# Mutating a minibinder against a RidA family protein

The target is a RidA family protein from Hyphomicrobiales.

Target sequence: MIRFFNPAGVVEPASLYSHAAATDQPVRWLHVSGQVGLAPNGLLREGFEAQLEQCFENLITTVRSDGMDVSNIVKLVIYVTPPPHEVVGAYREIRDRMMQGHPAAATYVGVTGLASPDLLVEVEAVAAASIAAE

Starting binder sequence: DPDRYILFVPIPPSALSSDSGDEEADRNRAEAIAKERAEEFVRDEYGDDDSLRVSYEFSMVVDSGGGVWVQVNITVR

Here is the predicted structure of the unmutated complex.
Amino acid sequence: MIRFFNPAGVVEPASLYSHAAATDQPVRWLHVSGQVGLAPNGLLREGFEAQLEQCFENLITTVRSDGMDVSNIVKLVIYVTPPPHEVVGAYREIRDRMMQGHPAAATYVGVTGLASPDLLVEVEAVAAASIAAE
Amino acid sequence: DPDRYILFVPIPPSALSSDSGDEEADRNRAEAIAKERAEEFVRDEYGDDDSLRVSYEFSMVVDSGGGVWVQVNITVR
């Protein structure tokens, strides 16, 4: 079982994420490459919110393709090109909805650019599932 | 009032042969692939409408895994 927690002595998170994810049990891993706001046909969604929604759709599709789900996501990293303070509200609302309130460990950071200036957001993740004994 | 779309088209490695080391030839081949895909997109969205003016702008993009794409900025007037 993956444990998500906030240690004493560290300021509590200001939104629905955890400071840490840990396990003492054997797990199988899934590392998900950075997802951008492209629909399956290659169409870039218009604007930060639509691109971020598509990022999460792509992430969740990838996770489910390996027999996992949102509850298996242990770490998110979100890169944004708009000023982070300007889009953080949209980020939190979309993340909380798409993650179904699951408090994965998370990093949210502004970057000077992504692969194209029209890409506004990229999401990478790590997922894990416990290996069940017989 | 024009409609604008941004389409990302993946380019197969076989289209990026640098036998002569000619980056211009590779770019031209990649843009031809991307233009064909963009023309399909426009036809799907608008049908065969001879009154439309369509322009394409191409740029090469490399994704985080090193894969090559062409970004096509499509303007429909």

Every structure and binding outcome described here is a computational prediction rather than a measurement.

## R4H and Q71L

Is binding preserved, improved or reduced following R4H and Q71L?

Prediction: Greatly reduced relative to the starting design, our first reference.

Binder Gln71, on strand 3, hydrogen-bonds to target Ser116 and Asp118, while binder Arg4 only grazes target Glu46. The variant cannot be placed reliably on the target. Leucine's inability to make those bonds is a plausible cause, though R4H may contribute.

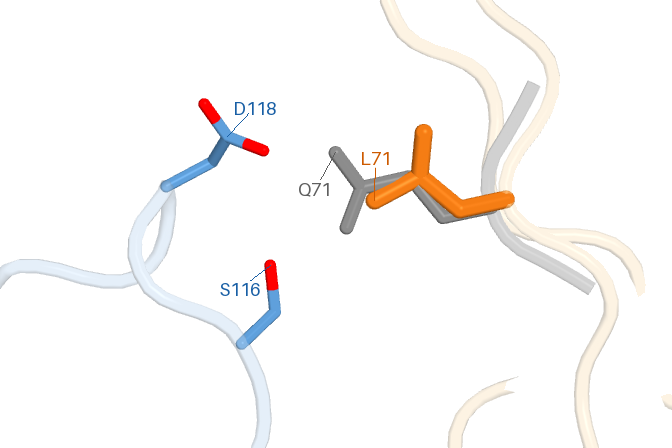
Q71L beside target Ser116 and Asp118, with the old side chain gray, the new one orange and target residues blue. Throughout, dashed lines are the polar contacts of just the one model drawn; the text follows the consensus of the predictions, so the two can differ.

## R4K and F8Y

What's the binding verdict on R4K with F8Y?

Prediction: Unfavorable, with much weaker binding.

Binder Phe8, on strand 1, nestles among target Leu38, Leu44, Ser116 and Leu119, and its backbone hydrogen-bonds to that of target Gly42. Tyrosine brings a hydroxyl into this largely nonpolar patch, while Lys4 keeps the binder's charge. No dependable complex emerges, so the cause remains unclear.

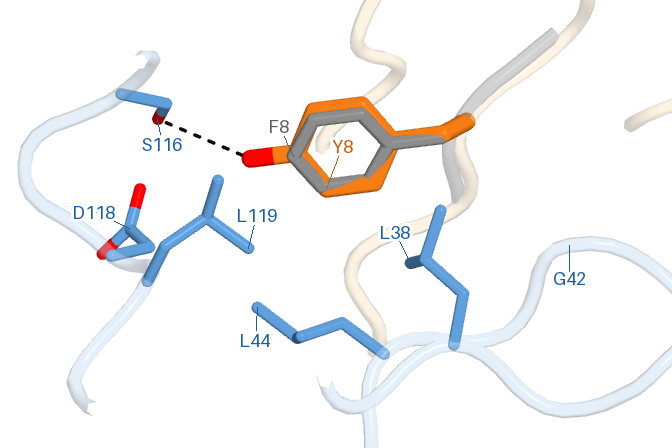
F8Y among target Leu38, Gly42, Leu44, Ser116, Asp118 and Leu119.

## V68I

Does V68I improve complementarity at the interface?

Prediction: No, binding is essentially unchanged.

Neither valine nor the larger isoleucine makes lasting contact with the target from this strand 3 position. The reference stays.

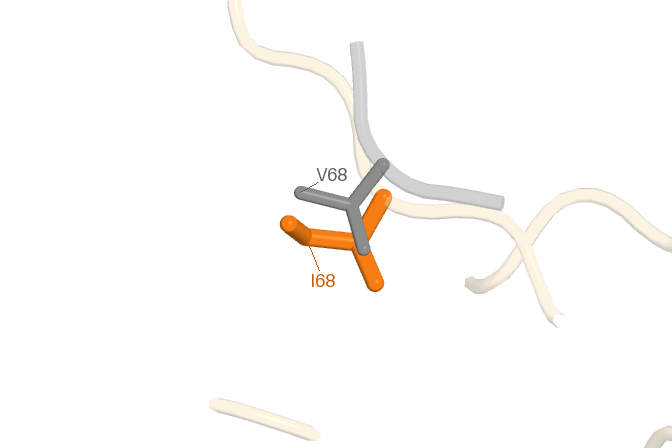
V68I, with no target residue near enough to draw.

## R4Q and N73V

Do R4Q and N73V strengthen binding?

Prediction: No, binding gets weaker.

Binder position 4 loses its faint contact with target Glu46, and position 73, on strand 3, has no stable partner on the target before or after. The contacts do little to explain the decline.

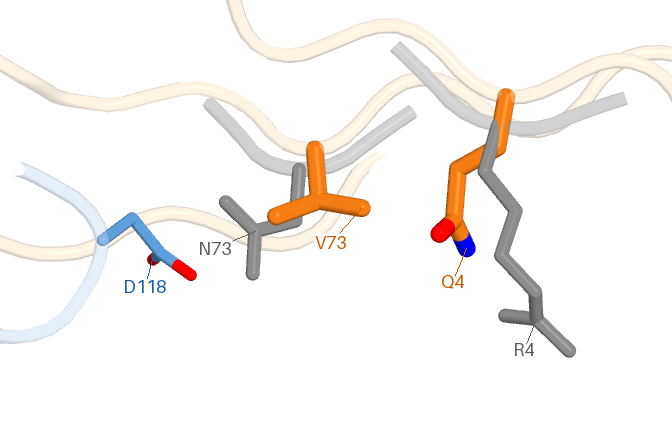
R4Q and N73V, shown with target Asp118.

## I6K, L7S and S64K

Is binding preserved, improved or reduced following I6K, L7S and S64K?

Prediction: Sharply reduced.

Binder Ile6 pairs backbone to backbone with target Leu44 and rests against Leu44 and Asp118. Binder Leu7 lies against target Gly42, and loop residue Ser64 skims target Glu122. The variant has no reliable binding mode, perhaps because strand 1 trades nonpolar side chains for polar ones.

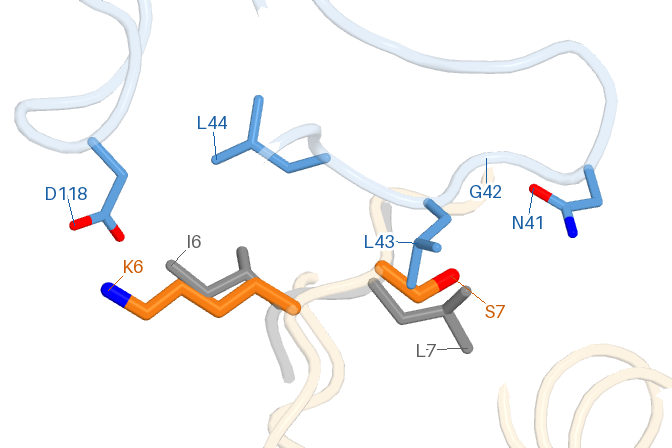
I6K and L7S beside target Asn41, Gly42, Leu43, Leu44 and Asp118.

## F41I

What's the binding verdict on F41I?

Prediction: Favorable, with stronger binding.

Binder Phe41, on helix 1, touches target Leu43, whereas isoleucine meets both Leu43 and Asn41. Binder Leu7 also takes over from Tyr5 against target Leu43. The smaller, branched side chain may let helix and strand fit better around this target loop. F41I enters the reference.

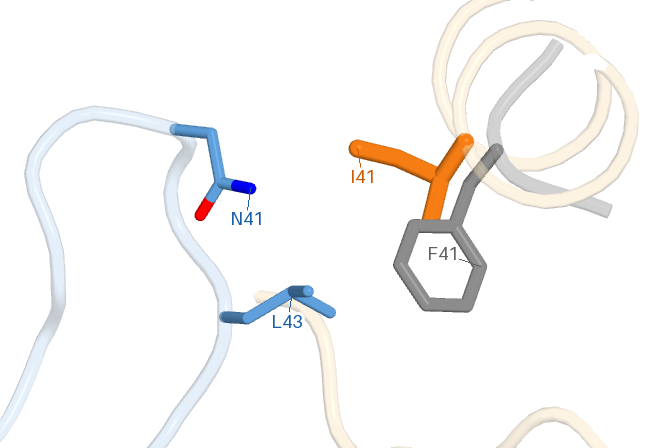
F41I beside target Asn41 and Leu43.

## L7H, F8V and R37Q

Do L7H, F8V and R37Q improve complementarity?

Prediction: No, binding worsens greatly.

In the reference, Leu7 covers target Gly42 and Leu43, Phe8 fills the leucine patch, and Arg37 on helix 1 hydrogen-bonds to the backbone of target Asn41. Disturbing these together probably explains why no convincing complex forms.

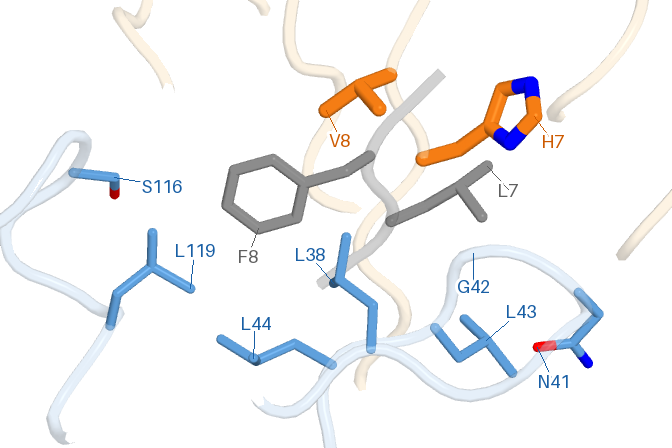
F8V and L7H laid onto the reference pose, with target residues including Leu38, Gly42, Leu43 and Leu119.

## F8Q, V62F and S64Q

Do F8Q, V62F and S64Q strengthen binding?

Prediction: No, binding gets much weaker.

Binder Gln8 keeps the backbone bond to target Gly42 and contact with Leu38, but loses Leu44, Ser116 and Leu119. Binder position 62, on strand 2, still only brushes target Ala115. Binder Gln64 gains hydrogen bonds to target Glu122 and the Gly34 backbone, which apparently cannot offset the lost ring.

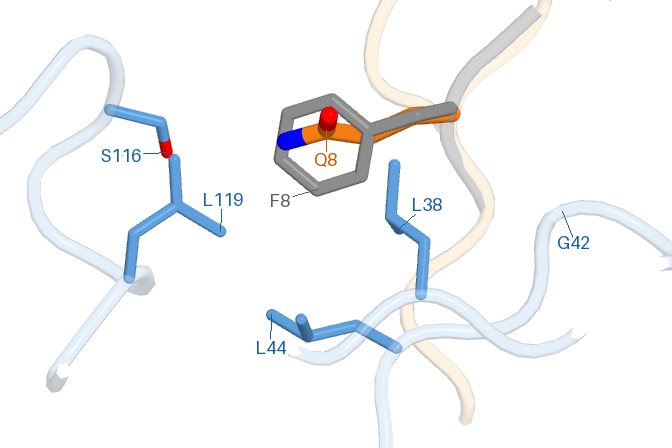
F8Q among target Leu38, Gly42, Leu44, Ser116 and Leu119.

## F8K and Q71K

Is binding preserved, improved or reduced following F8K and Q71K?

Prediction: Greatly reduced.

The variant finds no trustworthy placement. Binder Lys8 would put a charge among the target's leucines, and Lys71 may not reproduce glutamine's bonds to target Ser116 and Asp118, despite the aspartate's opposite charge.

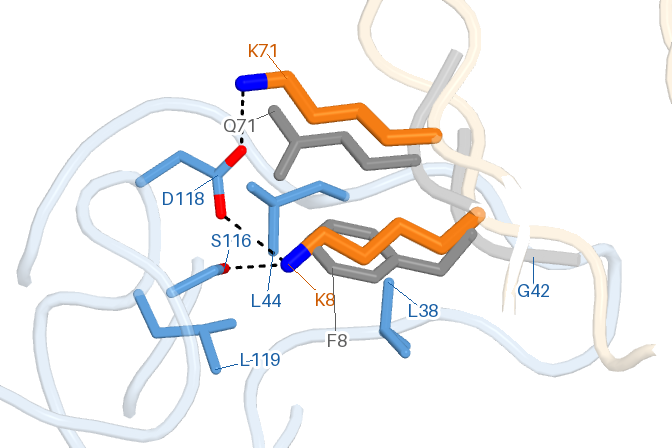
F8K and Q71K with target Leu38, Gly42, Leu44, Ser116, Asp118 and Leu119.

## F8Y, D63N and Q71E

What's the binding verdict on F8Y, D63N and Q71E?

Prediction: Unfavorable, with weaker binding.

Binder Tyr8 keeps the leucine contacts and backbone bond, and hydrogen-bonds to target Ser116, so tyrosine can fit. Binder Asn63, like aspartate, hardly reaches target Ala115. Binder Glu71 still bonds to target Ser116 but now faces Asp118 with a like charge. That repulsion may outweigh gains elsewhere: binder Ser64 bonds to target Glu122, and binder Trp69 meets target Val36 and Leu38.

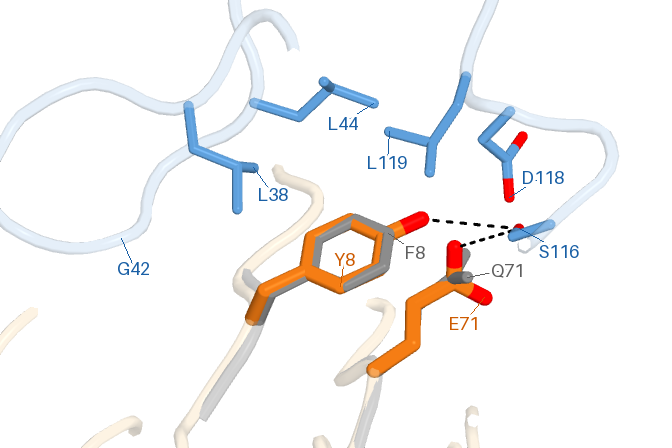
F8Y and Q71E with target Leu38, Gly42, Leu44, Ser116, Asp118 and Leu119.

## I6W and W69V

Do I6W and W69V improve complementarity?

Prediction: No, binding worsens severely.

The binder's placement becomes uncertain. Tryptophan may be too bulky where binder Ile6 meets target Leu44 and Asp118. Binder Trp69, on strand 3, only grazes target Leu38, but shrinking it could also matter.

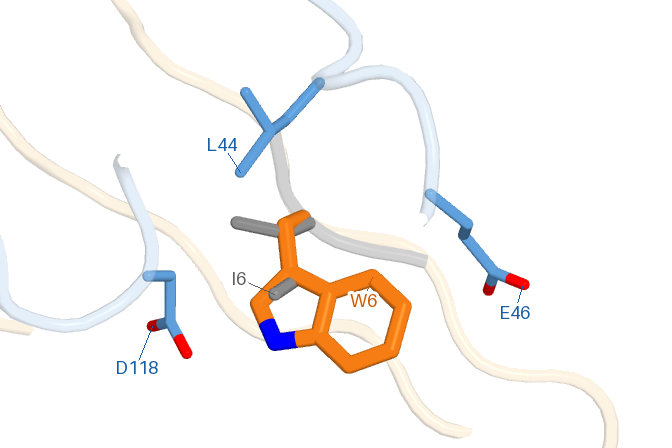
I6W beside target Leu44, Glu46 and Asp118.

## I6L, L7R and I41V

Do I6L, L7R and I41V strengthen binding?

Prediction: No, binding gets far weaker.

These binder positions line the target loop from Asn41 to Leu44, and the variant no longer docks convincingly. A charged arginine against target Gly42 and Leu43 is a likely culprit, though the subtler changes in shape may add to it.

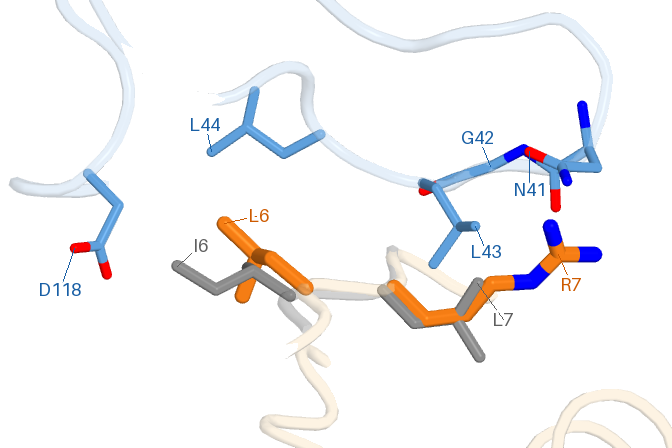
I6L and L7R laid onto the reference pose, beside target Asn41 through Leu44 and Asp118.

## F8T and I41L

Is binding preserved, improved or reduced following F8T and I41L?

Prediction: Strongly reduced.

No reliable complex is found. Threonine is probably too small and polar to span the leucine patch as binder Phe8 does. The effect of I41L, beside target Asn41 and Leu43, cannot be separated out.

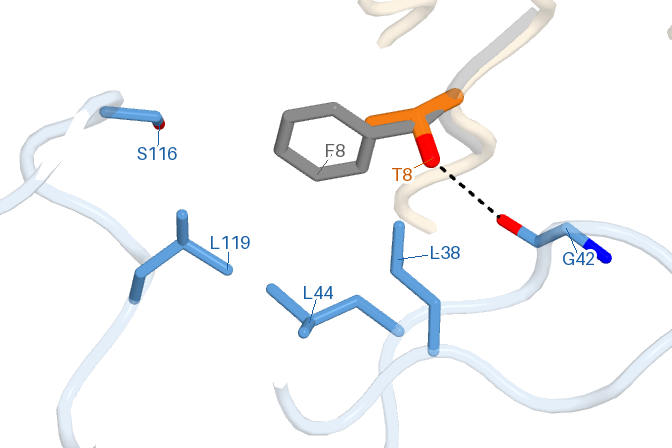
F8T among target Leu38, Gly42, Leu44, Ser116 and Leu119.

## I6L, R37E and Q71N

What's the binding verdict on I6L, R37E and Q71N?

Prediction: Unfavorable, with far weaker binding.

The mutations reshape the side chain against target Leu44, reverse the charge near the target Asn41 backbone, and shorten the amide's reach toward target Ser116 and Asp118. Any of these could explain why the variant lacks a credible pose.

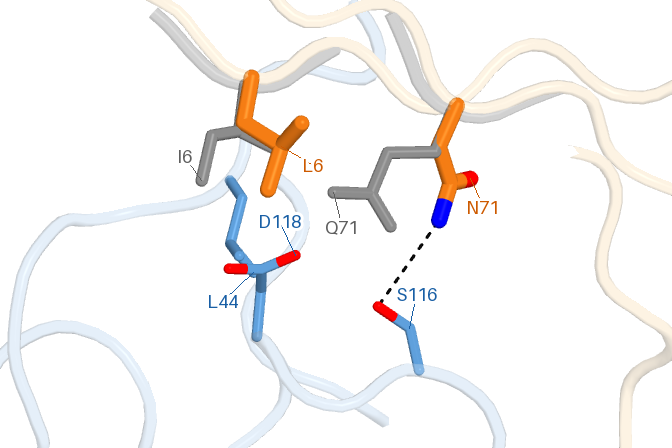
I6L and Q71N with target Leu44, Ser116 and Asp118.

## D63F and G67S

Do D63F and G67S improve complementarity?

Prediction: Yes, binding improves.

Binder Asp63, on strand 2, scarcely meets target Ala115, whereas phenylalanine settles against Val36, Ala115 and Leu119. Binder Tyr5 also regains target Leu43, while position 67, on strand 3, still makes no lasting contact. The added nonpolar packing is the likely reason, although neither mutation is tested alone. Both join the reference.

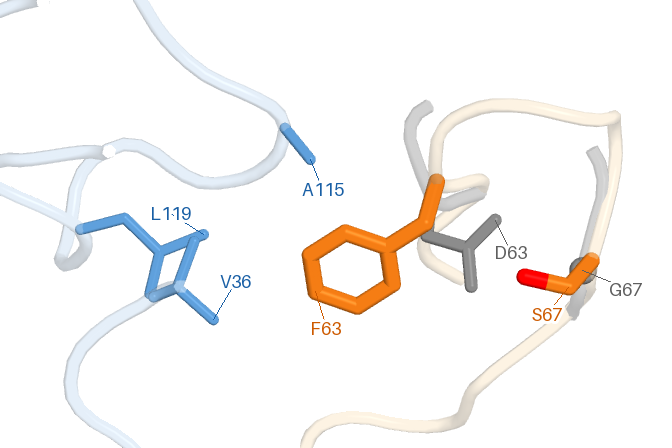
D63F and G67S with target Val36, Ala115 and Leu119.

## L7N, F8K and Q71W

Do L7N, F8K and Q71W strengthen binding?

Prediction: No, binding gets much weaker.

The variant has no well-defined place on the target. Polar and charged replacements for binder Leu7 and Phe8 probably suit the target's leucines poorly, and tryptophan is unlikely to match glutamine's bonds to target Ser116 and Asp118.

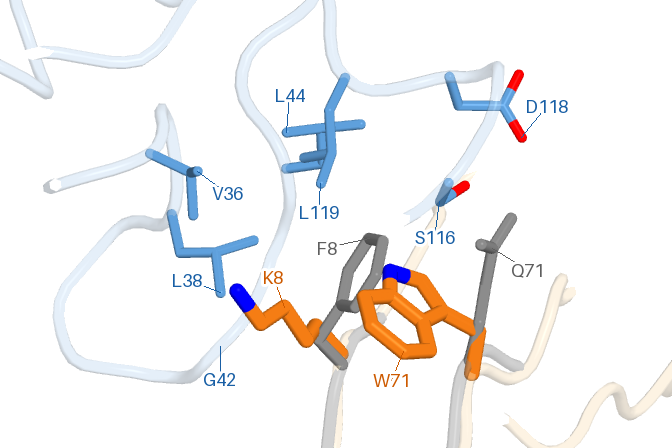
F8K and Q71W laid onto the reference pose, with target residues including Leu38, Leu44, Ser116 and Asp118.

## Y5H, S59R and V62K

Is binding preserved, improved or reduced following Y5H, S59R and V62K?

Prediction: Improved.

On binder strand 2, Arg59 lies against target Pro117, where serine had no stable contact, and Lys62 merely brushes target Ala115, as valine did. On strand 1, His5 keeps little of tyrosine's contact with target Leu43. Arginine's longer reach may account for the gain, but no variant isolates it. All three mutations enter the reference.

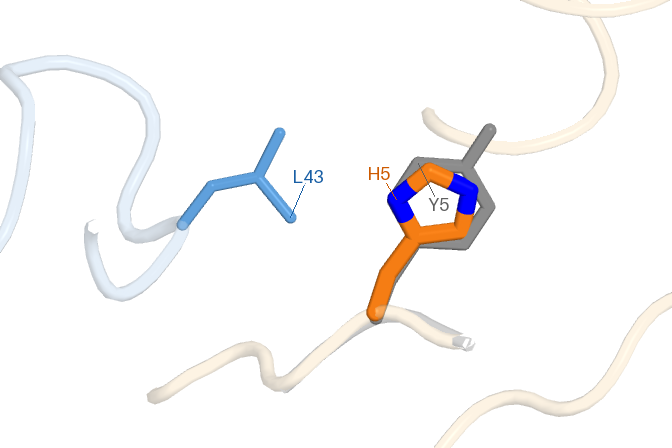
Y5H beside target Leu43.

## F8V

What's the binding verdict on F8V?

Prediction: Unfavorable, with much weaker binding.

Binder Val8 retains the backbone bond to target Gly42 and contact with Leu38, but loses Leu44, Ser116 and Leu119. This lone mutation suggests that being nonpolar is not enough here, and that the ring's size and shape matter.

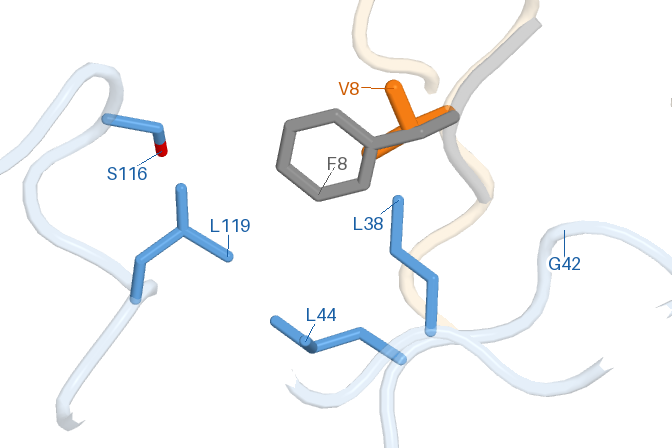
F8V among target Leu38, Gly42, Leu44, Ser116 and Leu119.

## V61T and Q71N

Do V61T and Q71N improve complementarity?

Prediction: No, binding worsens greatly.

Binder Thr61, on strand 2, loses valine's contact with target Ala115. The shorter Asn71 loses the hydrogen bonds to target Ser116 and Asp118, only skimming the serine. Binder Arg59 also leaves target Pro117, and Phe63 leaves target Val36 and Leu119, suggesting that this whole side of the interface loosens.

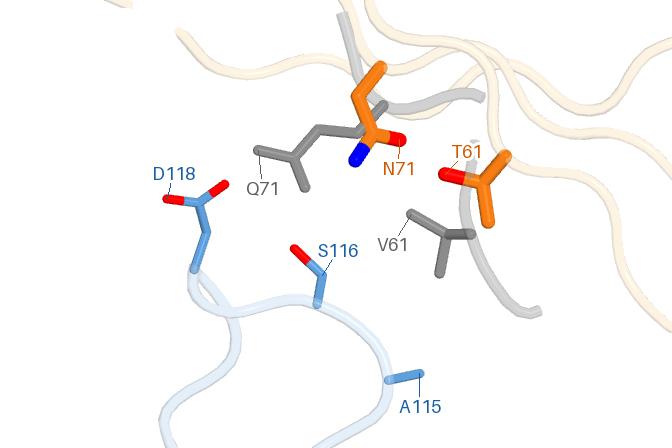
Q71N and V61T with target Ala115, Ser116 and Asp118.

## What this target wants

The best design carries Y5H, F41I, S59R, V62K, D63F and G67S, and is predicted to bind far better than the starting design, with a confidently modelled interface.

Final binder sequence: DPDRHILFVPIPPSALSSDSGDEEADRNRAEAIAKERAEEIVRDEYGDDDSLRVSYEFRMVKFSGGSVWVQVNITVR

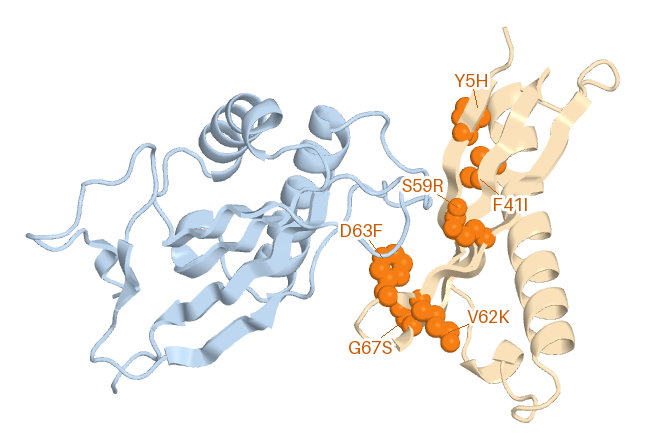
The final complex, with the target pale blue, the binder pale orange and side chains that differ from the start as orange spheres.

The predictions favor a binder whose first strand pairs with the backbone of target Gly42 and Leu44, carrying nonpolar Ile6 and Leu7 and, most clearly, Phe8 to fill the leucine patch. On the helix, they prefer isoleucine to phenylalanine at position 41, against target Asn41 and Leu43, with binder Arg37 bonding to that loop's backbone.

Along target Ala115 to Leu119, the favored binder offers nonpolar Val61 and Phe63, a long Arg59, and the neutral amide of Gln71 for target Ser116 and Asp118. These preferences, like those at binder positions 6, 7 and 37, are inferred from combined mutations.

The predictions argue against small or charged side chains at binder position 8, polar replacements at 6 and 7, and a shorter or negatively charged residue at 71. In these models, extra hydrogen bonds at the rim do not rescue a design that has lost its central contacts.